Antibody replacements at the surface of an inorganic diphosphatase

The surface that this antibody Fv covered, on an inorganic diphosphatase from Deinococci, ran from arginine-rich strands, past a cluster of aromatic side chains, to loops rich in aspartate and glutamate. Nobody measured binding here, and every structure and outcome came from a computational prediction.

The target sequence was: MKPEVVVEWSKGRRERWEWRDGAFTYRREGVAAPVNYGFLPDVLNPADGEEVDAVVLGPPLPPKSRTRAPLVGLLWLADGDHKLVLAPGGGPYLEDEAALLAWFEPERRARLECESAAREWLEKLGYQS

The starting antibody was: VH: EVQLVQSGAEVKKPGASVKVSCKASGYRFTSYYMHWVRQAPGQGLEWIGYIRTFDGVATYRRKFQGRVTMTADTSTSTVYMELSSLRSEDTAVYYCARSRTGKDARPMKYWGQGTLVTVSS VL: DVQVTQSPSSLSASVGDRVTITCRSSQSIDEYSADEVFSWYLHKPGKAPQLLIYEVSIRASGVPDRFSGSGSGTDFTLTISSLQPEDFATYYCQQKYDDTWTFGQGTKVEIK

Modelled complex:
Amino acid sequence: MKPEVVVEWSKGRRERWEWRDGAFTYRREGVAAPVNYGFLPDVLNPADGEEVDAVVLGPPLPPKSRTRAPLVGLLWLADGDHKLVLAPGGGPYLEDEAALLAWFEPERRARLECESAAREWLEKLGYQS
Amino acid sequence: EVQLVQSGAEVKKPGASVKVSCKASGYRFTSYYMHWVRQAPGQGLEWIGYIRTFDGVATYRRKFQGRVTMTADTSTSTVYMELSSLRSEDTAVYYCARSRTGKDARPMKYWGQGTLVTVSS
Amino acid sequence: DVQVTQSPSSLSASVGDRVTITCRSSQSIDEYSADEVFSWYLHKPGKAPQLLIYEVSIRASGVPDRFSGSGSGTDFTLTISSLQPEDFATYYCQQKYDDTWTFGQGTKVEIK
Repeated sequence: MKPEVVVEWSKGRRERWEWRDGAFTYRREGVAAPVNYGFLPDVLNPADGEEVDAVVLGPPLPPKSRTRAPLVGLLWLADGDHKLVLAPGGGPYLEDEAALLAWFEPERRARLECESAAREWLEKLGYQS
Repeated sequence: EVQLVQSGAEVKKPGASVKVSCKASGYRFTSYYMHWVRQAPGQGLEWIGYIRTFDGVATYRRKFQGRVTMTADTSTSTVYMELSSLRSEDTAVYYCARSRTGKDARPMKYWGQGTLVTVSS
Repeated sequence: DVQVTQSPSSLSASVGDRVTITCRSSQSIDEYSADEVFSWYLHKPGKAPQLLIYEVSIRASGVPDRFSGSGSGTDFTLTISSLQPEDFATYYCQQKYDDTWTFGQGTKVEIK
């Protein structure tokens, strides 16, 4: 399964772009992103109508770019706002995984779950690969 | 559609307690914090505190520490704020408001309709 | 605690005027911290507060272009480029710092 991700924040960059109303808007600068961060344009969460968030491990990707990579897991967060995890070549990218886990507030208890957990979560949202 | 619906107006005597509810709908309740903000007559907006709905941990403005308790019930998507040892200066309209912080922060865009709490002898 | 001082406390202006409201915070916004957010609200009697601007300068959805925000460090500004009759209200700035949110004391804008 190789979903398409629209990259908003590039690994190692501080620029915070936001996809809003069909266009990119510059939001602000933040802490350098430890991984590429974006969303799946073709997967909407029916609870809020927003695109599902995703991270792409590995080399930096240009902001606003589109990429496809293997779905390898789920970033589980205790608040239920999970993120899909993609990795070129299927991974592993152990340094990126460690940095990703450290990036979220401790109370959200971030953990990485396997591809089957990610697929199961997507099915609960009403999507199939 | 995101909605925050608060309980009705309350009249209380000094020294009593009041518990105001805020029922949320239209979004994933556990993914957002809930704030309480009040406005006393002739005064500005005053932040009271917030609660993380997914684990029930609350943070209060120092002024209210010891008098306020916030709780969340995920089964009903409802947050409660209880203010004890009421005084006349606690007369105000109390609002709930939704936010999220961190990497994907969201501001207080959605507010409840407000709950008037009147404290009089 | 973070202190946010808003000025002026009130003003009168005519329709079409440019209005500027300022806030000064006791704590600087660190552009490298995701915990620091600065916002502006409009509040009318009998209504819930309405978000106008978030993250210093981003207009909330549905907010007219005449509203703009700017600032950095400790000093922040809300500008209404051409005041309209519906803009008479009290305006509040708000800073999030660490785990607390602090409102300015408000600016009442009265239409002459």

Numbering ran sequentially along each chain. Binder residues are marked VH or VL, and unmarked residues are the target's. Each variant was made from the best design so far, the parent, and compared with it.

Once VH R106Q was introduced, the antibody was predicted to bind neither more tightly nor more weakly. This CDR-H3 arginine had formed a salt bridge with E50 while lying near the like charge of R27. Glutamine made no lasting contact, so an attraction and a repulsion may have disappeared together. The parent stayed as it was.

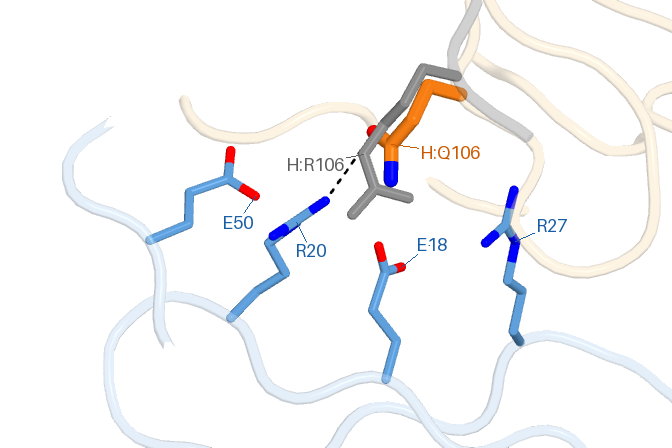
VH R106Q is shown with the old side chain in gray, the new one in orange, and target residues E18, R20, R27 and E50 in blue. The close-ups each come from a single predicted structure, whose polar contacts are dashed; only those that persist from model to model count as bonds in the text.

Predicted binding after VL I58E was reduced. The CDR-L2 isoleucine had rested against R27, and a glutamate might seem a natural partner for that arginine. However, the variant could not be placed reliably on the target, so the loss of nonpolar packing remained only a possible cause. Isoleucine stayed.

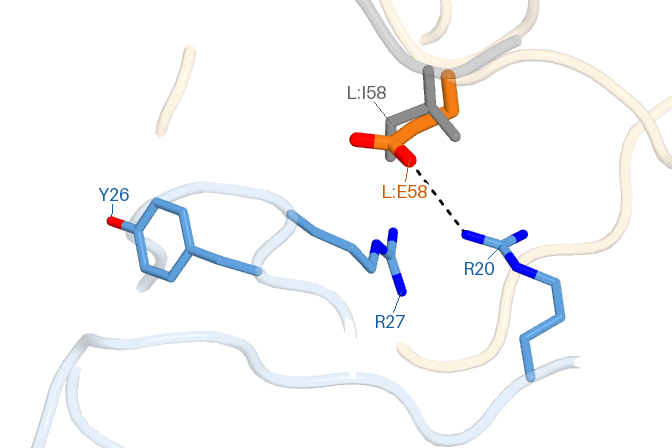
VL I58E is shown with target residues R20, Y26 and R27.

Carrying VH G102N, the binder formed a weaker modelled interaction than the parent did. This CDR-H3 glycine had only grazed E105, and the variant gave no dependable structure, so the contacts did not explain the loss. Glycine, which was retained, may have allowed a turn or a close approach that asparagine could not.

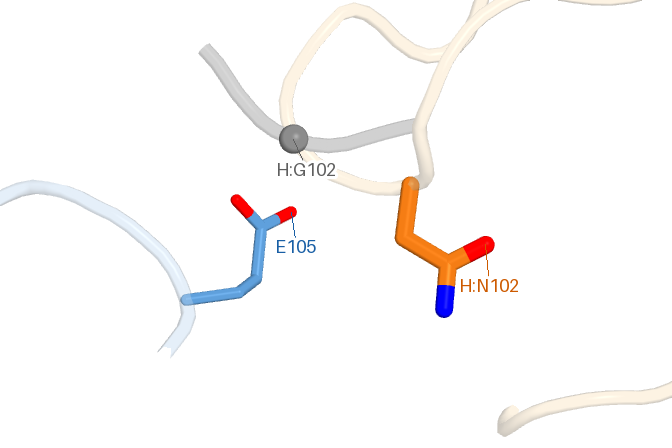
VH G102N is shown beside target residue E105.

The model said that VH R52H + VL R59D + VL A60Q weakened the interface, and the set was dropped. VH R52, in CDR-H2, had lain against E107 and formed a salt bridge with it, whereas neither CDR-L2 residue had a persistent contact. Histidine is shorter and mostly uncharged, which made that bridge the obvious suspect, but the variant's placement was uncertain and no replacement was tested alone.

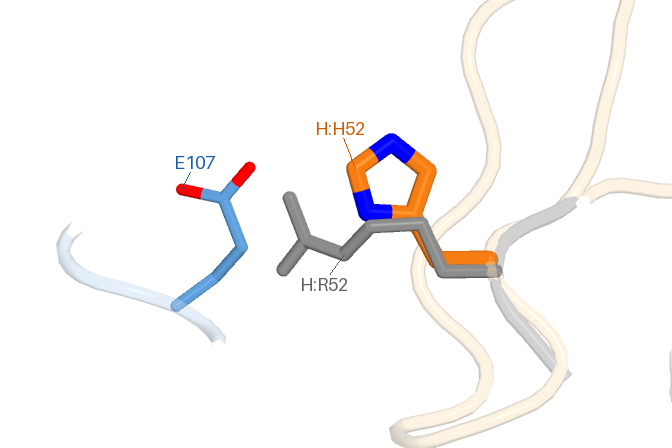
VH R52H is shown with target residue E107, the variant overlaid on the parent's pose.

The binder with VH F54M was expected to bind less avidly than the parent. The CDR-H2 phenylalanine had nestled against A78, D79 and E107. No trustworthy arrangement emerged with methionine, but a flexible chain plausibly filled that space less well than a flat, rigid ring. The ring was kept.

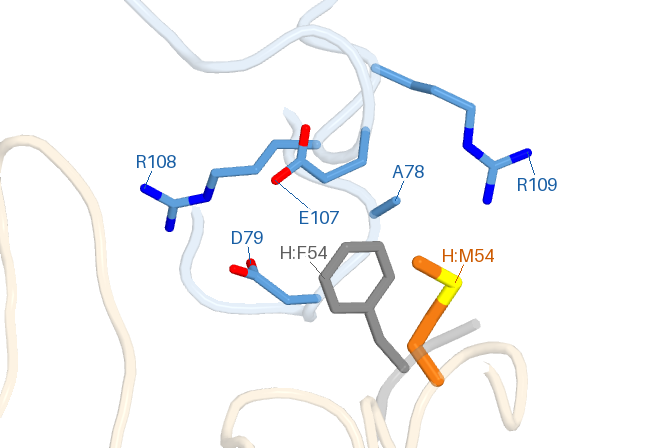
VH F54M is shown among target residues A78, D79, E107, R108 and R109.

What VH S31Y did to predicted binding was improve it. The CDR-H1 serine had hydrogen-bonded to the backbone of D79. Tyrosine lay across D79, G80 and D81, and hydrogen-bonded to N45 and the backbone of G80. Nearby, VH R28 gave up its contacts with G80 and its salt bridge with D81, settling against A47. Broader coverage of the acidic loop apparently outweighed those losses, and this variant became the parent.

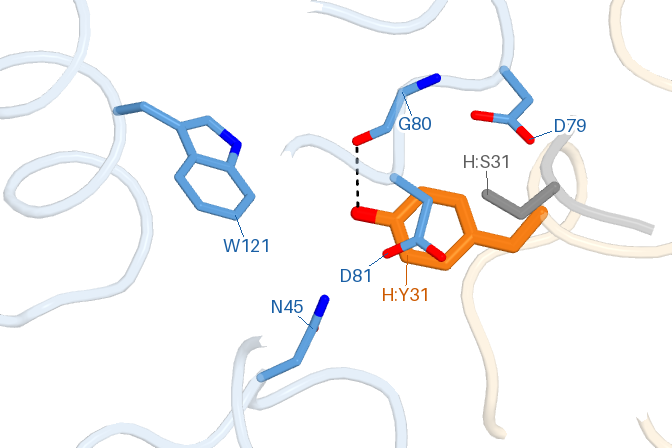
VH S31Y is shown with target residues N45, D79, G80, D81 and W121.

Once VL A34D was introduced, the antibody became a tighter binder in the prediction. The CDR-L1 alanine had leaned on R28. Aspartate formed a salt bridge with R16 and a hydrogen bond to the backbone of V31, while its own backbone bonded to R27. Its neighbours gained backbone hydrogen bonds too, VL Y32 with V31, and VL S33 and VL D35 with R28. An acid facing these basic strands seemed to seat the whole loop, and it was carried forward.

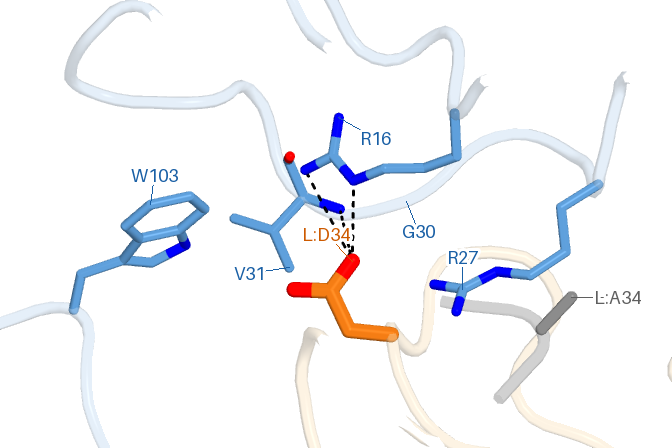
VL A34D is shown with target residues R16, R27, G30, V31 and W103, the earlier binder overlaid on the new pose.

Computed binding after VH G26T + VH Y33L + VH P107Y was reduced. In CDR-H1, VH G26 had brushed A47 and D48, and VH Y33 had brushed E107. VH P107, in CDR-H3, had no stable contact, and neither did any of the new residues. Elsewhere, VH Y27 gained contacts with N45 and A47, and VH T101 with D79, but VH R100 lost its salt bridge with D79, its packing against D81 and its proximity to R108. That looser hold on the aspartates may have mattered, though no single replacement could be blamed. None was kept.

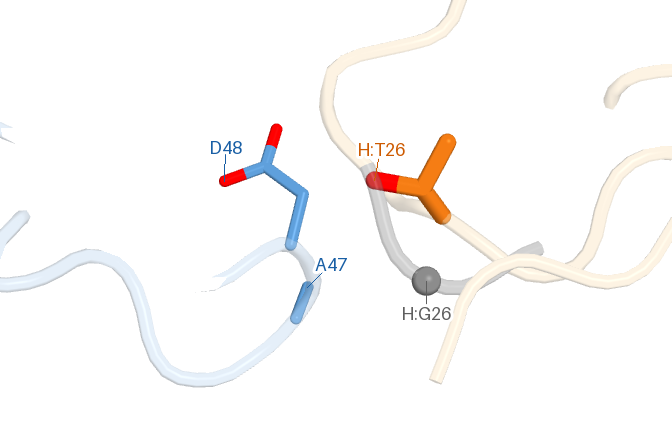
VH G26T is shown with target residues A47 and D48, the earlier binder overlaid on the new pose.

Carrying VL E36Y, the binder formed a predicted interaction that roughly matched the parent's. The CDR-L1 glutamate had no regular partner, and tyrosine reached R28. Meanwhile, the hydrogen bonds from VL D34 to V31 and from VL D35 to R28 disappeared, perhaps cancelling the new packing. The parent was unchanged.

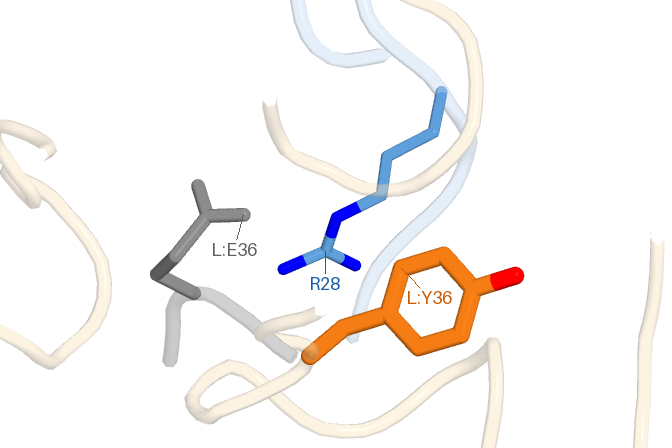
VL E36Y is shown with target residue R28, the earlier binder overlaid on the new pose.

The model said that the reversion VH Y31S left the interface about as strong as before. Tyrosine had covered G80 and D81 and bonded to the G80 backbone. Serine bonded to the D79 backbone instead, while VH R28 moved from N45 to G80. The earlier advantage of tyrosine thus seemed to depend on context, since it was not evident with VL D34 present. The parent kept its tyrosine.

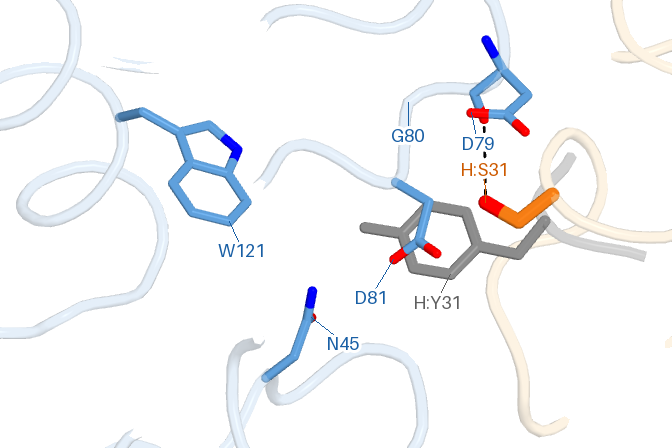
VH Y31S is shown with target residues N45, D79, G80, D81 and W121.

The binder with VH R100N was expected to bind far less avidly than the parent, and was set aside. This CDR-H3 arginine had formed salt bridges with D79 and D81 and pressed against D81, despite the like charge of R108 nearby. The variant had no reliable binding geometry, but a short, neutral asparagine presumably could not replace that charge pairing.

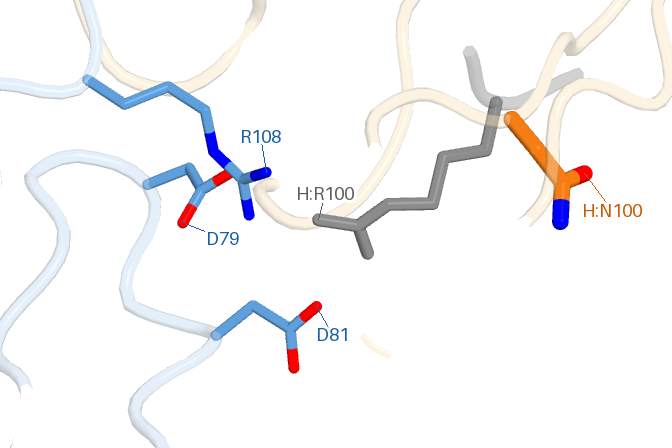
VH R100N is shown with target residues D79, D81 and R108.

What VL I58W did to modelled binding was reduce it. Where isoleucine had touched R27, tryptophan spread over T25, Y26 and R27 and hydrogen-bonded to the R27 backbone. VL D34 gained a backbone bond to R28, but VL E31 lost its own, and VL Y54 lost a hydrogen bond to E18. The bulky ring may have won its contacts at its neighbours' expense, and it was not kept.

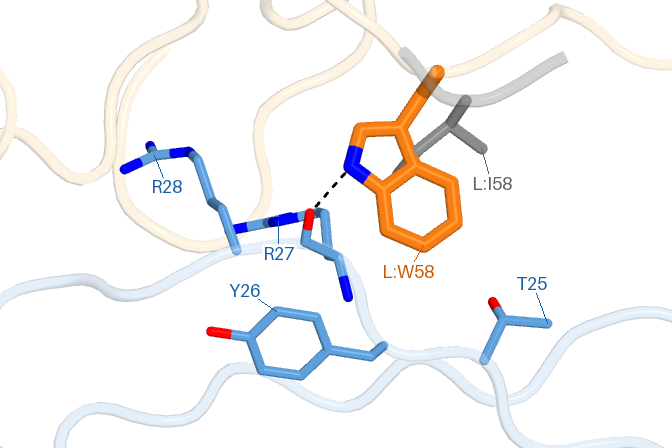
VL I58W is shown with target residues T25, Y26, R27 and R28.

Once VH R100K was introduced, the antibody became a tighter predicted binder and the new parent. Lysine preserved the salt bridges with D79 and D81 and remained near R108, though it no longer pressed against D81. VH K103 gained a backbone hydrogen bond to E105 and VH D104 bonded to Y37, while VL D34 lost its bond to V31. Set beside the asparagine result, this suggested that positive charge was what counted, and that the slimmer lysine let CDR-H3 settle better.

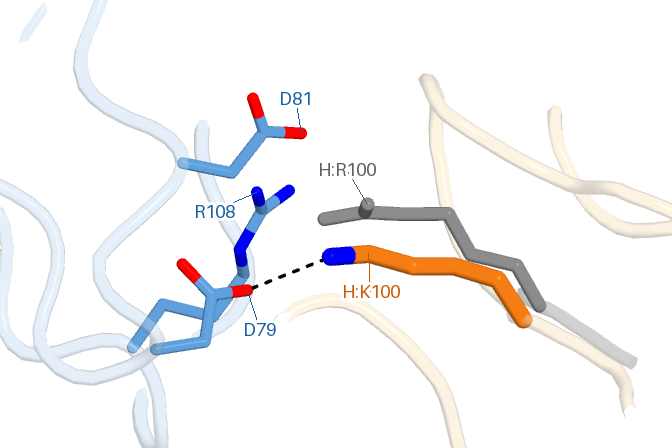
VH R100K is shown with target residues D79, D81 and R108.

Predicted binding after VH K103P + VL I58N + VL R59T was improved. In CDR-H3, proline kept the lysine's packing against W103 and F104, but gave up contact with W9, hydrogen bonds to W103 and E105, and the E105 salt bridge. In CDR-L2, VL N58 stayed against R27 and traded contact with T25 for a hydrogen bond to the Y26 backbone. VL T59 just reached R20, where arginine had made no consistent contact.

Elsewhere, VH R52 regained its salt bridge with E107, VH F54 met R108 and VH T101 bonded to E105, although VH D104 lost its bond to Y37. Proline may have stiffened the loop in a useful shape, but the gain could be credited only to the set, which was carried forward whole.

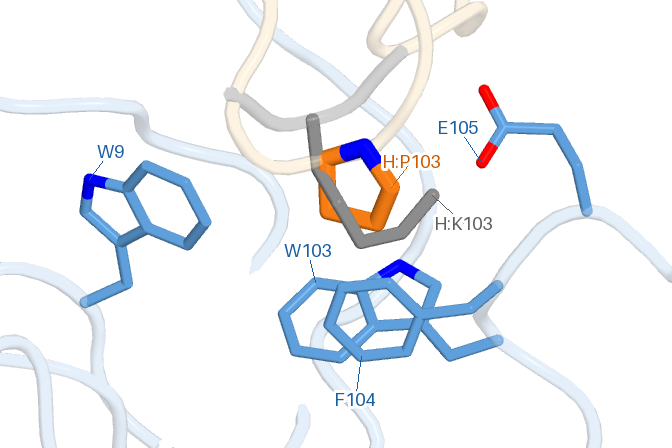
VH K103P is shown with target residues W9, W103, F104 and E105.

Carrying VH D104P, the binder formed a weaker computed interaction than the parent did. The CDR-H3 aspartate had made salt bridges with K83 and R108, despite lying near D53 and D81. Proline offered only packing against W9, and the contacts of VH Y31 with N45 and VH F54 with R108 were lost, along with the salt bridge from VH R52 to E107. Lost charge, a constrained backbone or both could have been responsible. Aspartate stayed.

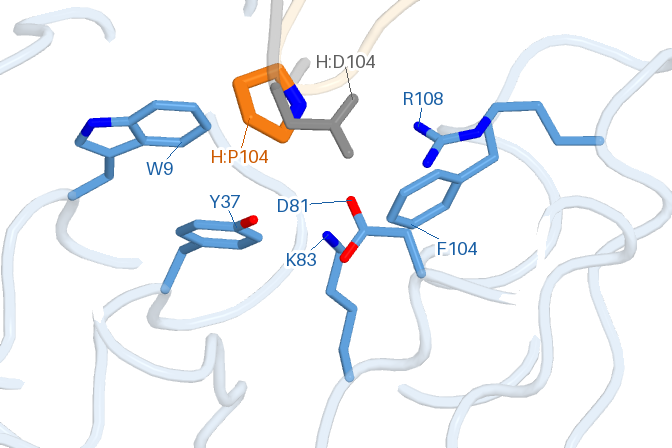
VH D104P is shown with target residues W9, Y37, D81, K83, F104 and R108.

The best design overall carried VH S31Y + VH R100K + VH K103P + VL A34D + VL I58N + VL R59T. It ranked far above the start in the predictions, and its interface was modelled with confidence.

Its sequence was: VH: EVQLVQSGAEVKKPGASVKVSCKASGYRFTYYYMHWVRQAPGQGLEWIGYIRTFDGVATYRRKFQGRVTMTADTSTSTVYMELSSLRSEDTAVYYCARSKTGPDARPMKYWGQGTLVTVSS VL: DVQVTQSPSSLSASVGDRVTITCRSSQSIDEYSDDEVFSWYLHKPGKAPQLLIYEVSNTASGVPDRFSGSGSGTDFTLTISSLQPEDFATYYCQQKYDDTWTFGQGTKVEIK

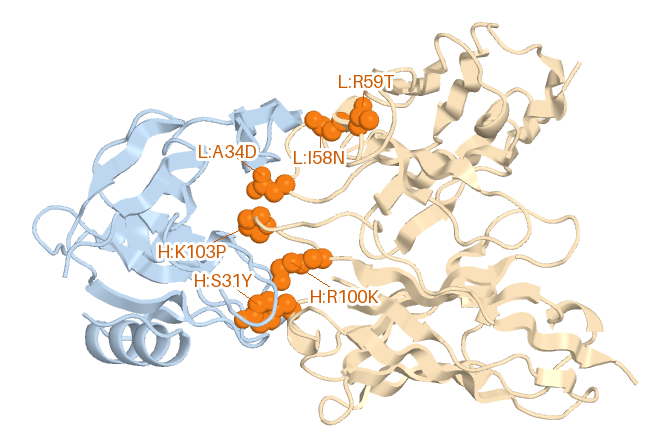
The whole final complex is shown with the target in pale blue, the binder in pale orange and the side chains that differ from the start as orange spheres.

So what did this target want? The predictions favored charges matched to each local patch: a positive residue at VH 100, preferably lysine, for D79 and D81, an aspartate at VH 104 for K83 and R108, and an aspartate at VL 34 for R16. They also favored an aromatic ring at VH 54. Tyrosine at VH 31 helped in one background only, and the support for arginine at VH 52, proline at VH 103 and asparagine at VL 58 came from combined replacements. The changes to avoid, by these predictions, were neutralizing VH 100, placing proline at VH 104, exchanging the VH 54 ring for methionine or the VH 102 glycine for asparagine, and putting an acid or a bulky ring at VL 58.